Client: The target is a DUF1120 domain-containing protein from Alcaligenaceae.

Target sequence: MKRTFLSLALAATALSPMLATAASSVQMKVTGTIFPASCQITMPGGTTVDYGRIASGSLNQDKVTELGNDVRANIQVSCDAPTLFLIKPTDARSGTAITSTGKSSIDLYGLGQAGGVNVGAYTVTFVNPKGDGKAINVLRLDSPEKTPAKLAEVAANKFSAFGDGSGSEVVPYKLVTTDVKIATYIEKASALPLKGEIKLDGLTTFELVYL

Starting binder: NIEEFREEVRIMMQASNSMSPKERKKNYKKIKKILKEFEKKVSPEEKGKLKQIEKYFKAFKKKLEEEEKQ

Predicted starting complex, target first:
């Protein structure tokens, strides 16, 4: 009775090799990267506006000296696809802008101080903007949720944008280019510490804000 | 809150760039639906903000539809 169970176990082993023989196989990998659409903001003509050496004798004694009101830079915003964006400017010299310029204070950027005296101010204006190869308009917003207005003056603590047509609607673009016009004003010479060199020390940051 | 809602709408709009024109139409209907539903919740002081989000959506949709026509 105890030795008849061993013959059944040998028959089962003959079936296991045939069931274990798998056909050849190949694995296909499906890979990729999912990323949000993004833009890059650049200044292709350079990031420095330099007035060089200014003779102190060329400054007005009793009033502001205007150094110019000219295109001095350009900005490009290049996106992977049509994108709604704002440009947020920040004045890294906030509180150092002179006020005797005839310009609104919200449009003035600081040039730093010399001997505790504010050296000057400048304005930033977007001119000749193009969006996706077409002439477009500059808009300004007090915040991302406020109604845009057609204003080319670039104000710290506000937002600049672009649109087309006769309305003040922000439009998505793949490519925006604009010239940047800088008007620069130097404090009256009688108020400046002119015994030494005085540096113009403006710094503006342009940051993208997506809508 | 309305700022989180704005971001949700922005993500859905931007995703349309990767869609066929037919898929875009479905996505636009979905965006319109959530805009209408959020309108029921929005405080009176936030109605202007919601109207601006609707304008951004309309501008985005218009741009993509114009590109579809060549």
């Amino acid at each position: 009775m105890k030795r008849t169970f061993l013959s059944l176990a040998l028959a089962a082993t003959a079936l296991s090799p045939m069931l274990a023989t798998a056909a050849s196989s190949v694995q296909m990998k499906v890979t990729g990267t999912i990323f949000p659409a993004s833009c890059q903001i650049t200044m292709p003509g350079g990031t420095t506006v330099d007035y060089g050496r200014i003779a102190s004798g060329s400054l007005n004694q009793d009033k502001v000296t205007e150094l110019g009101n000219d295109v001095r830079a350009n900005i490009q915003v290049s996106c992977d696809a049509p994108t709604l964006f704002l440009i947020k400017p920040t004045d890294a010299r906030s509180g150092t802008a002179i006020t005797s310029t005839g310009k609104s204070s919200i449009d003035l950027y600081g040039l730093g101080q010399a001997g505790g005296v504010n050296v000057g101010a400048y304005t930033v204006t977007f001119v000749n903007p193009k969006g996706d190869g077409k002439a477009i308009n500059v808009l300004r917003l007090d915040s991302p949720e406020k109604t845009p207005a057609k204003l080319a003056e670039v104000a710290a603590n506000k937002f600049s944008a672009f649109g087309d047509g006769s309305g003040s609607e922000v439009v998505p673009y793949k490519l925006v280019t604009t010239d940047v016009k800088i008007a620069t004003y130097i404090e009256k010479a009688s108020a400046l510490p002119l015994k030494g060199e005085i540096k113009l020390d403006g710094l503006t940051t342009f940051e993208l804000v997506y809508l | 809150n309305i700022e989180e809602f704005r971001e949700e709408v922005r993500i859905m709009m931007q995703a349309s760039n990767s869609m066929s024109p037919k898929e875009r139409k479905k996505n636009y209907k979905k965006i319109k639906k959530i805009l209408k539903e959020f309108e029921k919740k929005v405080s009176p002081e936030e109605k202007g903000k919601l109207k601006q989000i609707e304008k951004y959506f309309k501008a985005f949709k218009k741009k993509l539809e114009e590109e579809e026509k060549q």

Consultant: Every structure and binding outcome discussed here is a computed prediction, not a measurement.

Client: The first mutant is N17→D/E67→W. On binder helix 1, N17 touches target A81 and hydrogen-bonds to the P82 backbone. On helix 3, E67 sits near the target's similarly charged D132. What happens?

Consultant: The pair is predicted to weaken binding greatly, leaving no reliable bound arrangement. Aspartate cannot donate a hydrogen bond as asparagine does, which may matter, but the bulky tryptophan could also be responsible. The starting binder remains the working design.

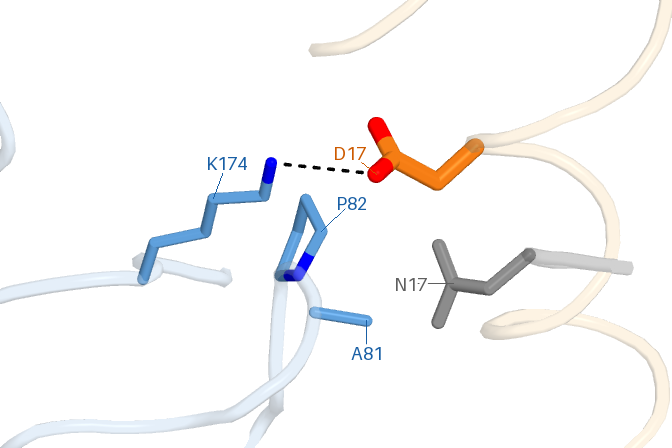
N17→D beside target A81 and P82, with the old side chain gray, the new one orange and target residues blue. These views use one predicted model apiece and draw its polar contacts as dashes; only those that persist from model to model count as bonds in the text.

Client: What about Q52→D/Y56→M on helix 3? Q52 touches target E145, while Y56 hydrogen-bonds to the target's P144 backbone and lies against V170 and L211.

Consultant: Predicted binding diminishes sharply, and the binder's placement becomes uncertain. Methionine lacks tyrosine's ring and hydroxyl, and aspartate may repel E145. Either could account for the loss.

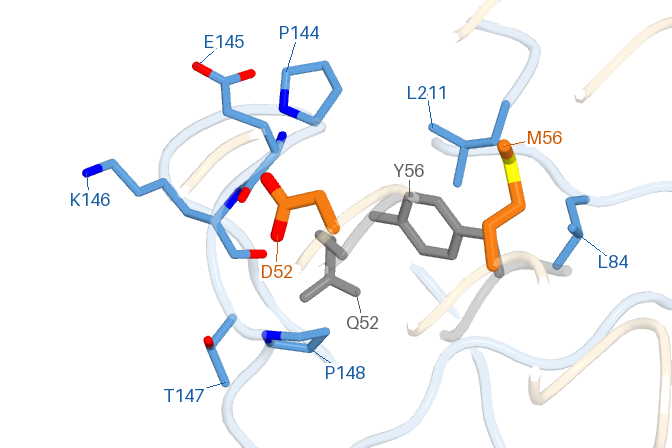
Q52→D/Y56→M laid onto the earlier pose, near target P144, E145 and L211.

Client: A59, on helix 3, only grazes target V170 and P172. How does A59→S fare?

Consultant: It is predicted to strengthen binding and becomes the working design. S59 hydrogen-bonds to the target's V170 backbone and touches E169. Elsewhere, binder R6 gains contact with target P144 and a salt bridge to E145. The small hydroxyl probably supplies a backbone partner without crowding the interface.

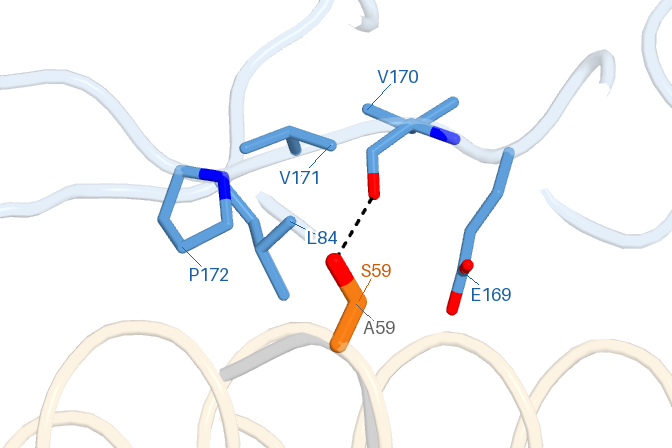
A59→S beside target E169, V170 and P172.

Client: Binder Q52 now rests against target E145, K146 and P148. What does Q52→V do?

Consultant: Predicted binding hardly changes, so glutamine stays. Valine keeps only the E145 contact, while other contacts come and go across the interface. Glutamine's longer reach seems dispensable.

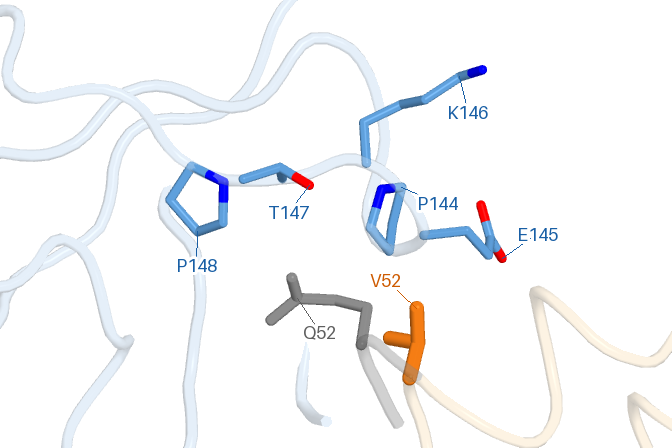
Q52→V near target E145, K146 and P148.

Client: Consider E3→A/R10→H on helix 1. E3 lies near the target's acidic E145, and R10 contacts target P36, Y210 and L211.

Consultant: Together they are predicted to boost binding, and both join S59 in the working design. A3 just brushes E145. H10 keeps the Y210 and L211 contacts and adds a hydrogen bond to the L211 backbone. Binder Q14 and I53 also settle against target T83 and E145, respectively. Reduced repulsion and the new bond may both help, but their contributions cannot be separated.

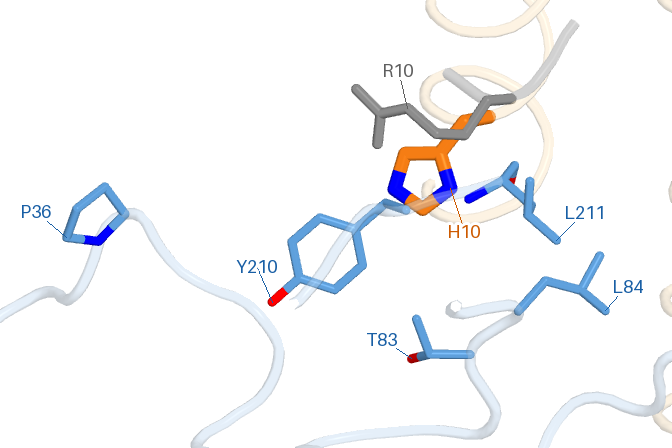
R10→H beside target P36, Y210 and L211.

Client: And K55→Y/Y56→D on helix 3? K55 skims target E169, and Y56 still meets target P144, V170 and L211.

Consultant: This mutant is predicted to weaken binding severely, with no dependable complex. Losing Y56 is a plausible cause, since aspartate would put a charge beside nonpolar valine and leucine, though the substitution at 55 may contribute.

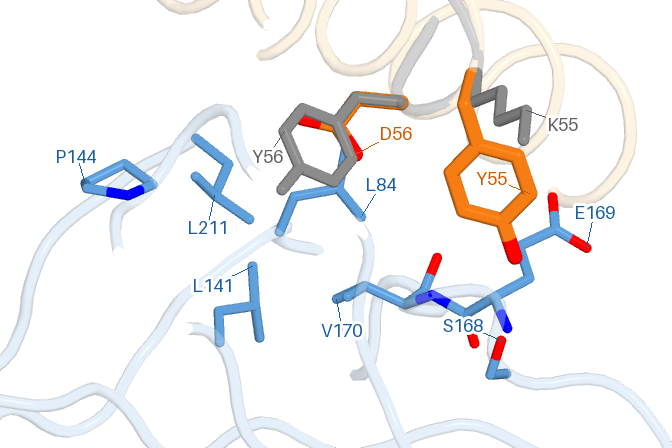
K55→Y/Y56→D laid onto the earlier pose, near target P144, E169, V170 and L211.

Client: What of A3→K/N17→F on helix 1? A3 has marginal contact with target E145, and N17 touches target A81 and bonds to the P82 backbone.

Consultant: Binding is expected to stay about level, and neither is kept. K3 scarcely reaches E145. F17 lies against A81 and P82 without the hydrogen bond, and binder Q14, F60 and L64 lose some packing. The ring's nonpolar contact may offset those losses.

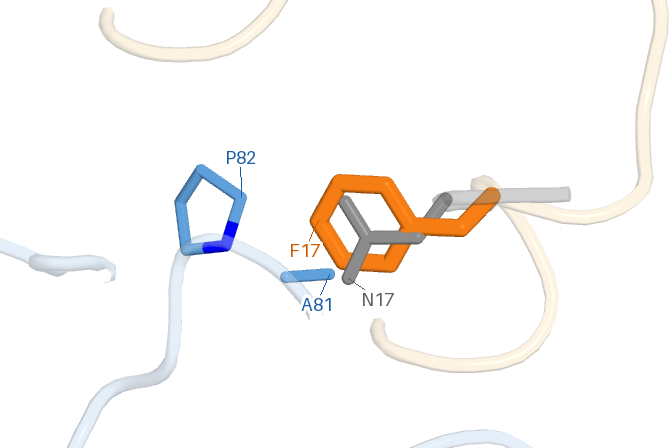
N17→F beside target A81 and P82.

Client: Next is R6→N/K49→H. On helix 1, R6 touches target P144 and L211, forms a salt bridge with E145 and hydrogen-bonds to the Y210 backbone. On helix 3, K49 touches E145.

Consultant: The prediction is for greatly diminished binding. N6 only grazes L211, H49 still meets E145, and binder I53 loses its E145 contact. The missing length and charge of arginine look like the main cause, although the pair does not prove it.

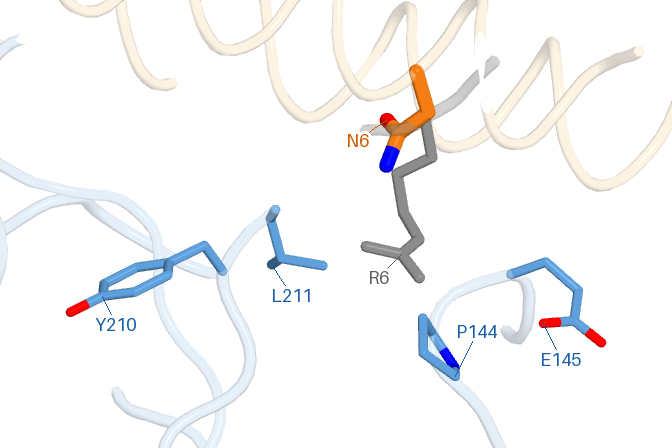
R6→N near target P144, E145, Y210 and L211.

Client: How about H10→Y/S59→Y? Binder H10 contacts target Y210 and bonds to the L211 backbone, while binder S59 hydrogen-bonds to target E169 and the V170 backbone.

Consultant: Modelled binding weakens drastically, and no convincing placement emerges. Both positions hold smaller side chains that bond to target backbone, so the tyrosines may be too long to reproduce that geometry.

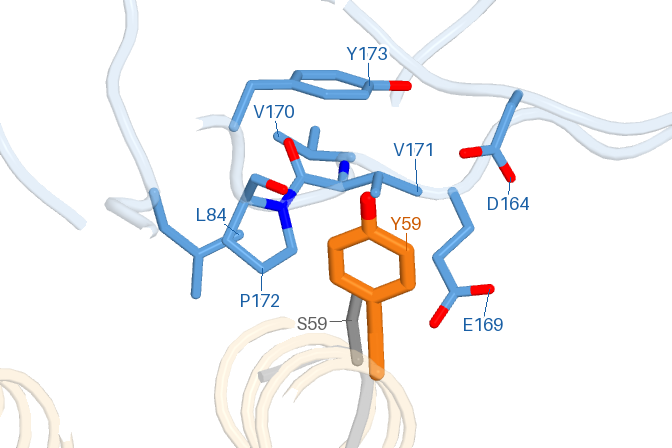
S59→Y laid onto the earlier pose, near target E169, V170 and P172.

Client: What does Q52→V do now that A3 and H10 are present? Here Q52 touches target E145 and K146.

Consultant: It leaves predicted binding essentially unchanged, and Q52 stays. Valine preserves both contacts, again suggesting that this helix 3 position does not need an amide.

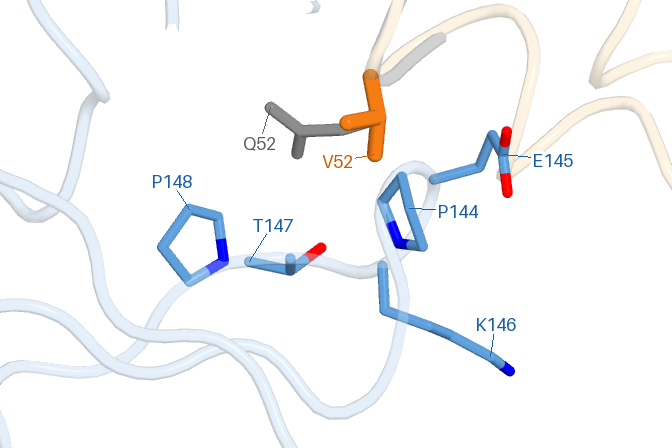
Q52→V beside target E145 and K146.

Client: And S59→Y alone, replacing the helix 3 serine that bonds to target E169 and V170?

Consultant: That is predicted to diminish binding, so serine stays. Y59 touches E169 but makes neither hydrogen bond, and binder N17 loses its bond to target P82. Binder Q52 and K55 gain polar interactions with E169, apparently without making up the difference. The loss is milder than with H10→Y included, suggesting that Y10 added harm of its own.

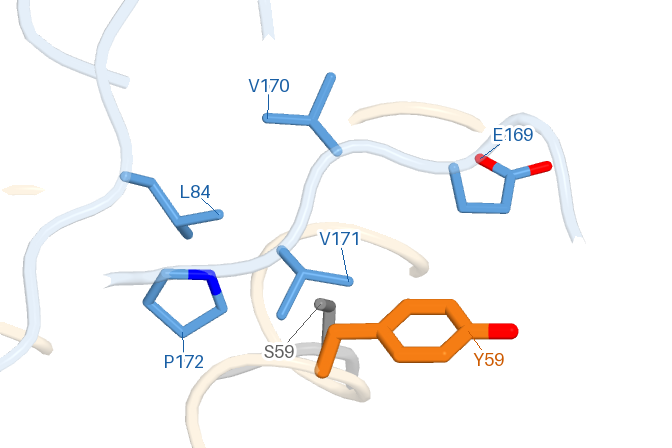
S59→Y beside target E169, V170 and P172.

Client: E7, on helix 1, has no consistent contact with the target. Does E7→K matter?

Consultant: Computed binding is about the same, and E7 is retained. K7 finds no lasting partner either. Binder K55 gains a salt bridge to target E169 while binder S59 loses its hold on that residue, a shift that the contacts at position 7 do not explain.

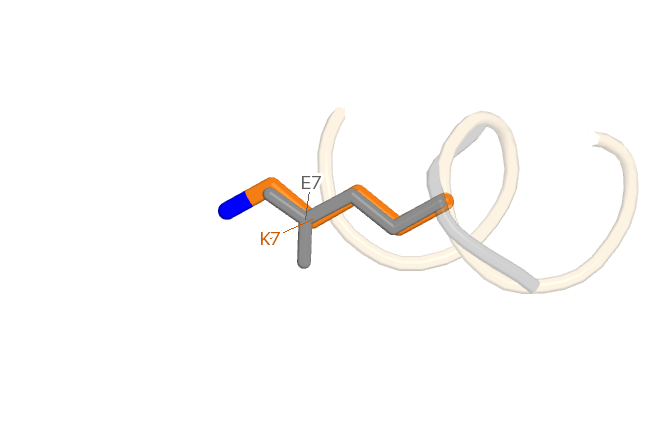
E7→K, with no target residue close enough to be drawn.

Client: What about A3→K by itself, where the helix 1 alanine brushes target E145?

Consultant: No appreciable change in binding is predicted, so A3 remains. Lysine also only skims E145, forming no salt bridge. Binder I11 and Q14 pick up target P36, and binder S59 lets go of target E169. A positive charge here seems to add little, which also suggests that N17→F was roughly neutral in the earlier pair.

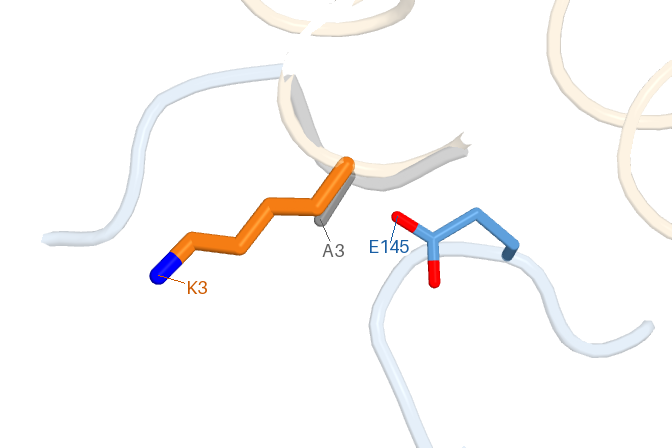
A3→K near target E145.

Client: F60, on helix 3, lies against target P172. What follows from F60→E?

Consultant: This substitution alone is predicted to weaken binding greatly, and the complex can no longer be placed with confidence. Aromatic rings fit well against proline, whereas glutamate probably gives up that fit and brings a charge onto a nonpolar patch.

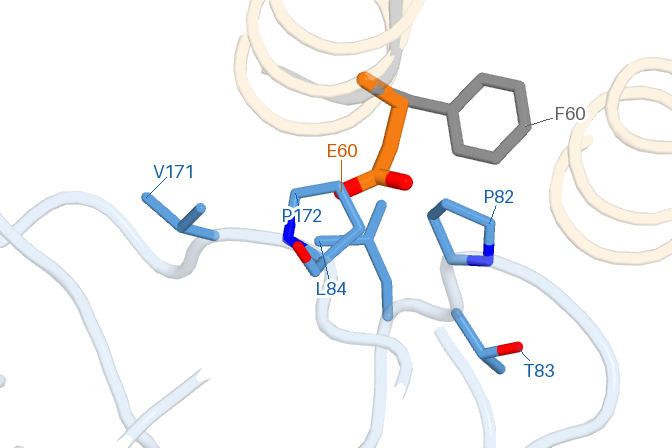
F60→E laid onto the earlier pose, near target P82, L84 and P172.

Client: Take M13→D/K49→H. M13 on helix 1 touches target L84, and K49 on helix 3 touches target E145.

Consultant: Binding is predicted to diminish steeply, with no trustworthy structure to read contacts from. Aspartate is probably a poor neighbour for leucine. However, K49→H also appeared in another strongly weakened mutant, so it cannot be cleared.

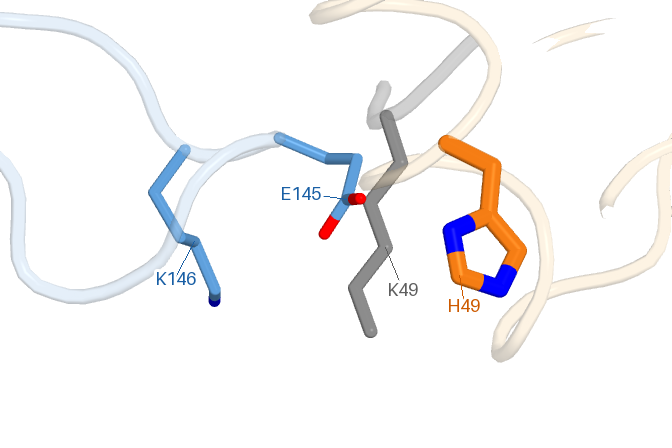
K49→H laid onto the earlier pose, near target E145 and K146.

Client: How does R6→E/F60→M fare? Binder R6 engages target P144, E145, Y210 and L211, and binder F60 meets target P172.

Consultant: Predicted binding is far weaker, and the bound arrangement is unresolved. Glutamate at 6 would turn attraction to E145 into repulsion, while flexible methionine may replace the flat ring poorly. Their shares are unknown.

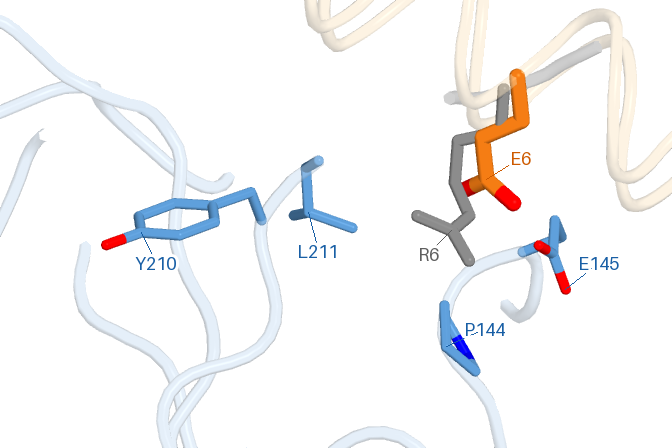
R6→E laid onto the earlier pose, near target P144, E145, Y210 and L211.

Client: And H10→W/N17→L on helix 1? H10 contacts target Y210 and L211, and N17 contacts target A81 and P82, each with a hydrogen bond to backbone.

Consultant: They are predicted to weaken binding heavily, without a credible docked structure. Tryptophan may be too large for its site. Leucine cannot make asparagine's bond, but phenylalanine was tolerated without it, so suspicion falls more on W10.

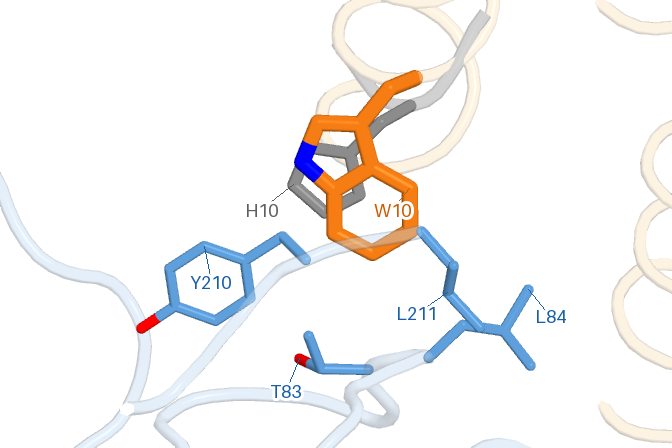
H10→W laid onto the earlier pose, near target L84, Y210 and L211.

Client: Which design comes out best overall?

Consultant: The working design carrying E3→A/R10→H/A59→S. It is predicted to bind far more strongly than the starting binder, with a confidently modelled interface.

Final sequence: NIAEFREEVHIMMQASNSMSPKERKKNYKKIKKILKEFEKKVSPEEKGKLKQIEKYFKSFKKKLEEEEKQ

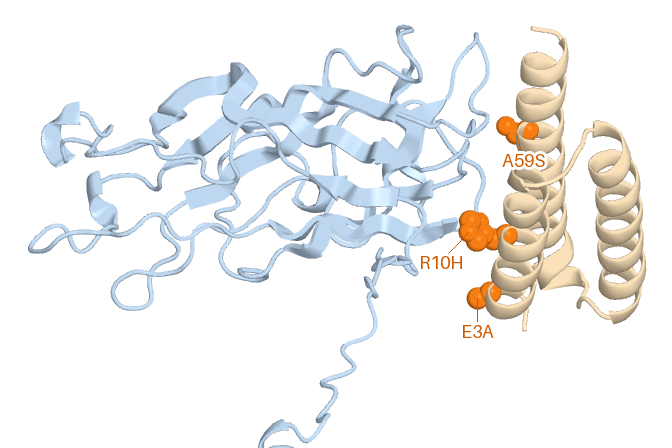
The final complex, with the target pale blue, the binder pale orange and side chains that differ from the start as orange spheres.

Client: What does this target want from a binder?

Consultant: The predictions favor helices 1 and 3 combining hydrogen bonds to target backbone with nonpolar contact. On helix 1, that means a long, positive arginine at 6 for target E145 and Y210, histidine at 10 for target L211, and probably a nonpolar residue at 13 for target L84. On helix 3, they favor tyrosine at 56 for target P144, V170 and L211, a small hydroxyl at 59 for the V170 backbone, and phenylalanine at 60 against target P172. Single substitutions support the choices at 59 and 60, while the rest are inferred from pairs.

Binder positions 7 and 52 tolerate the alternatives tried, 17 appears to accept phenylalanine, and 3 does about equally well with alanine or lysine. The predictions argue against acidic residues near target E145 or the nonpolar surface around L84, V170 and P172, and against large aromatic side chains at binder positions 10 and 59.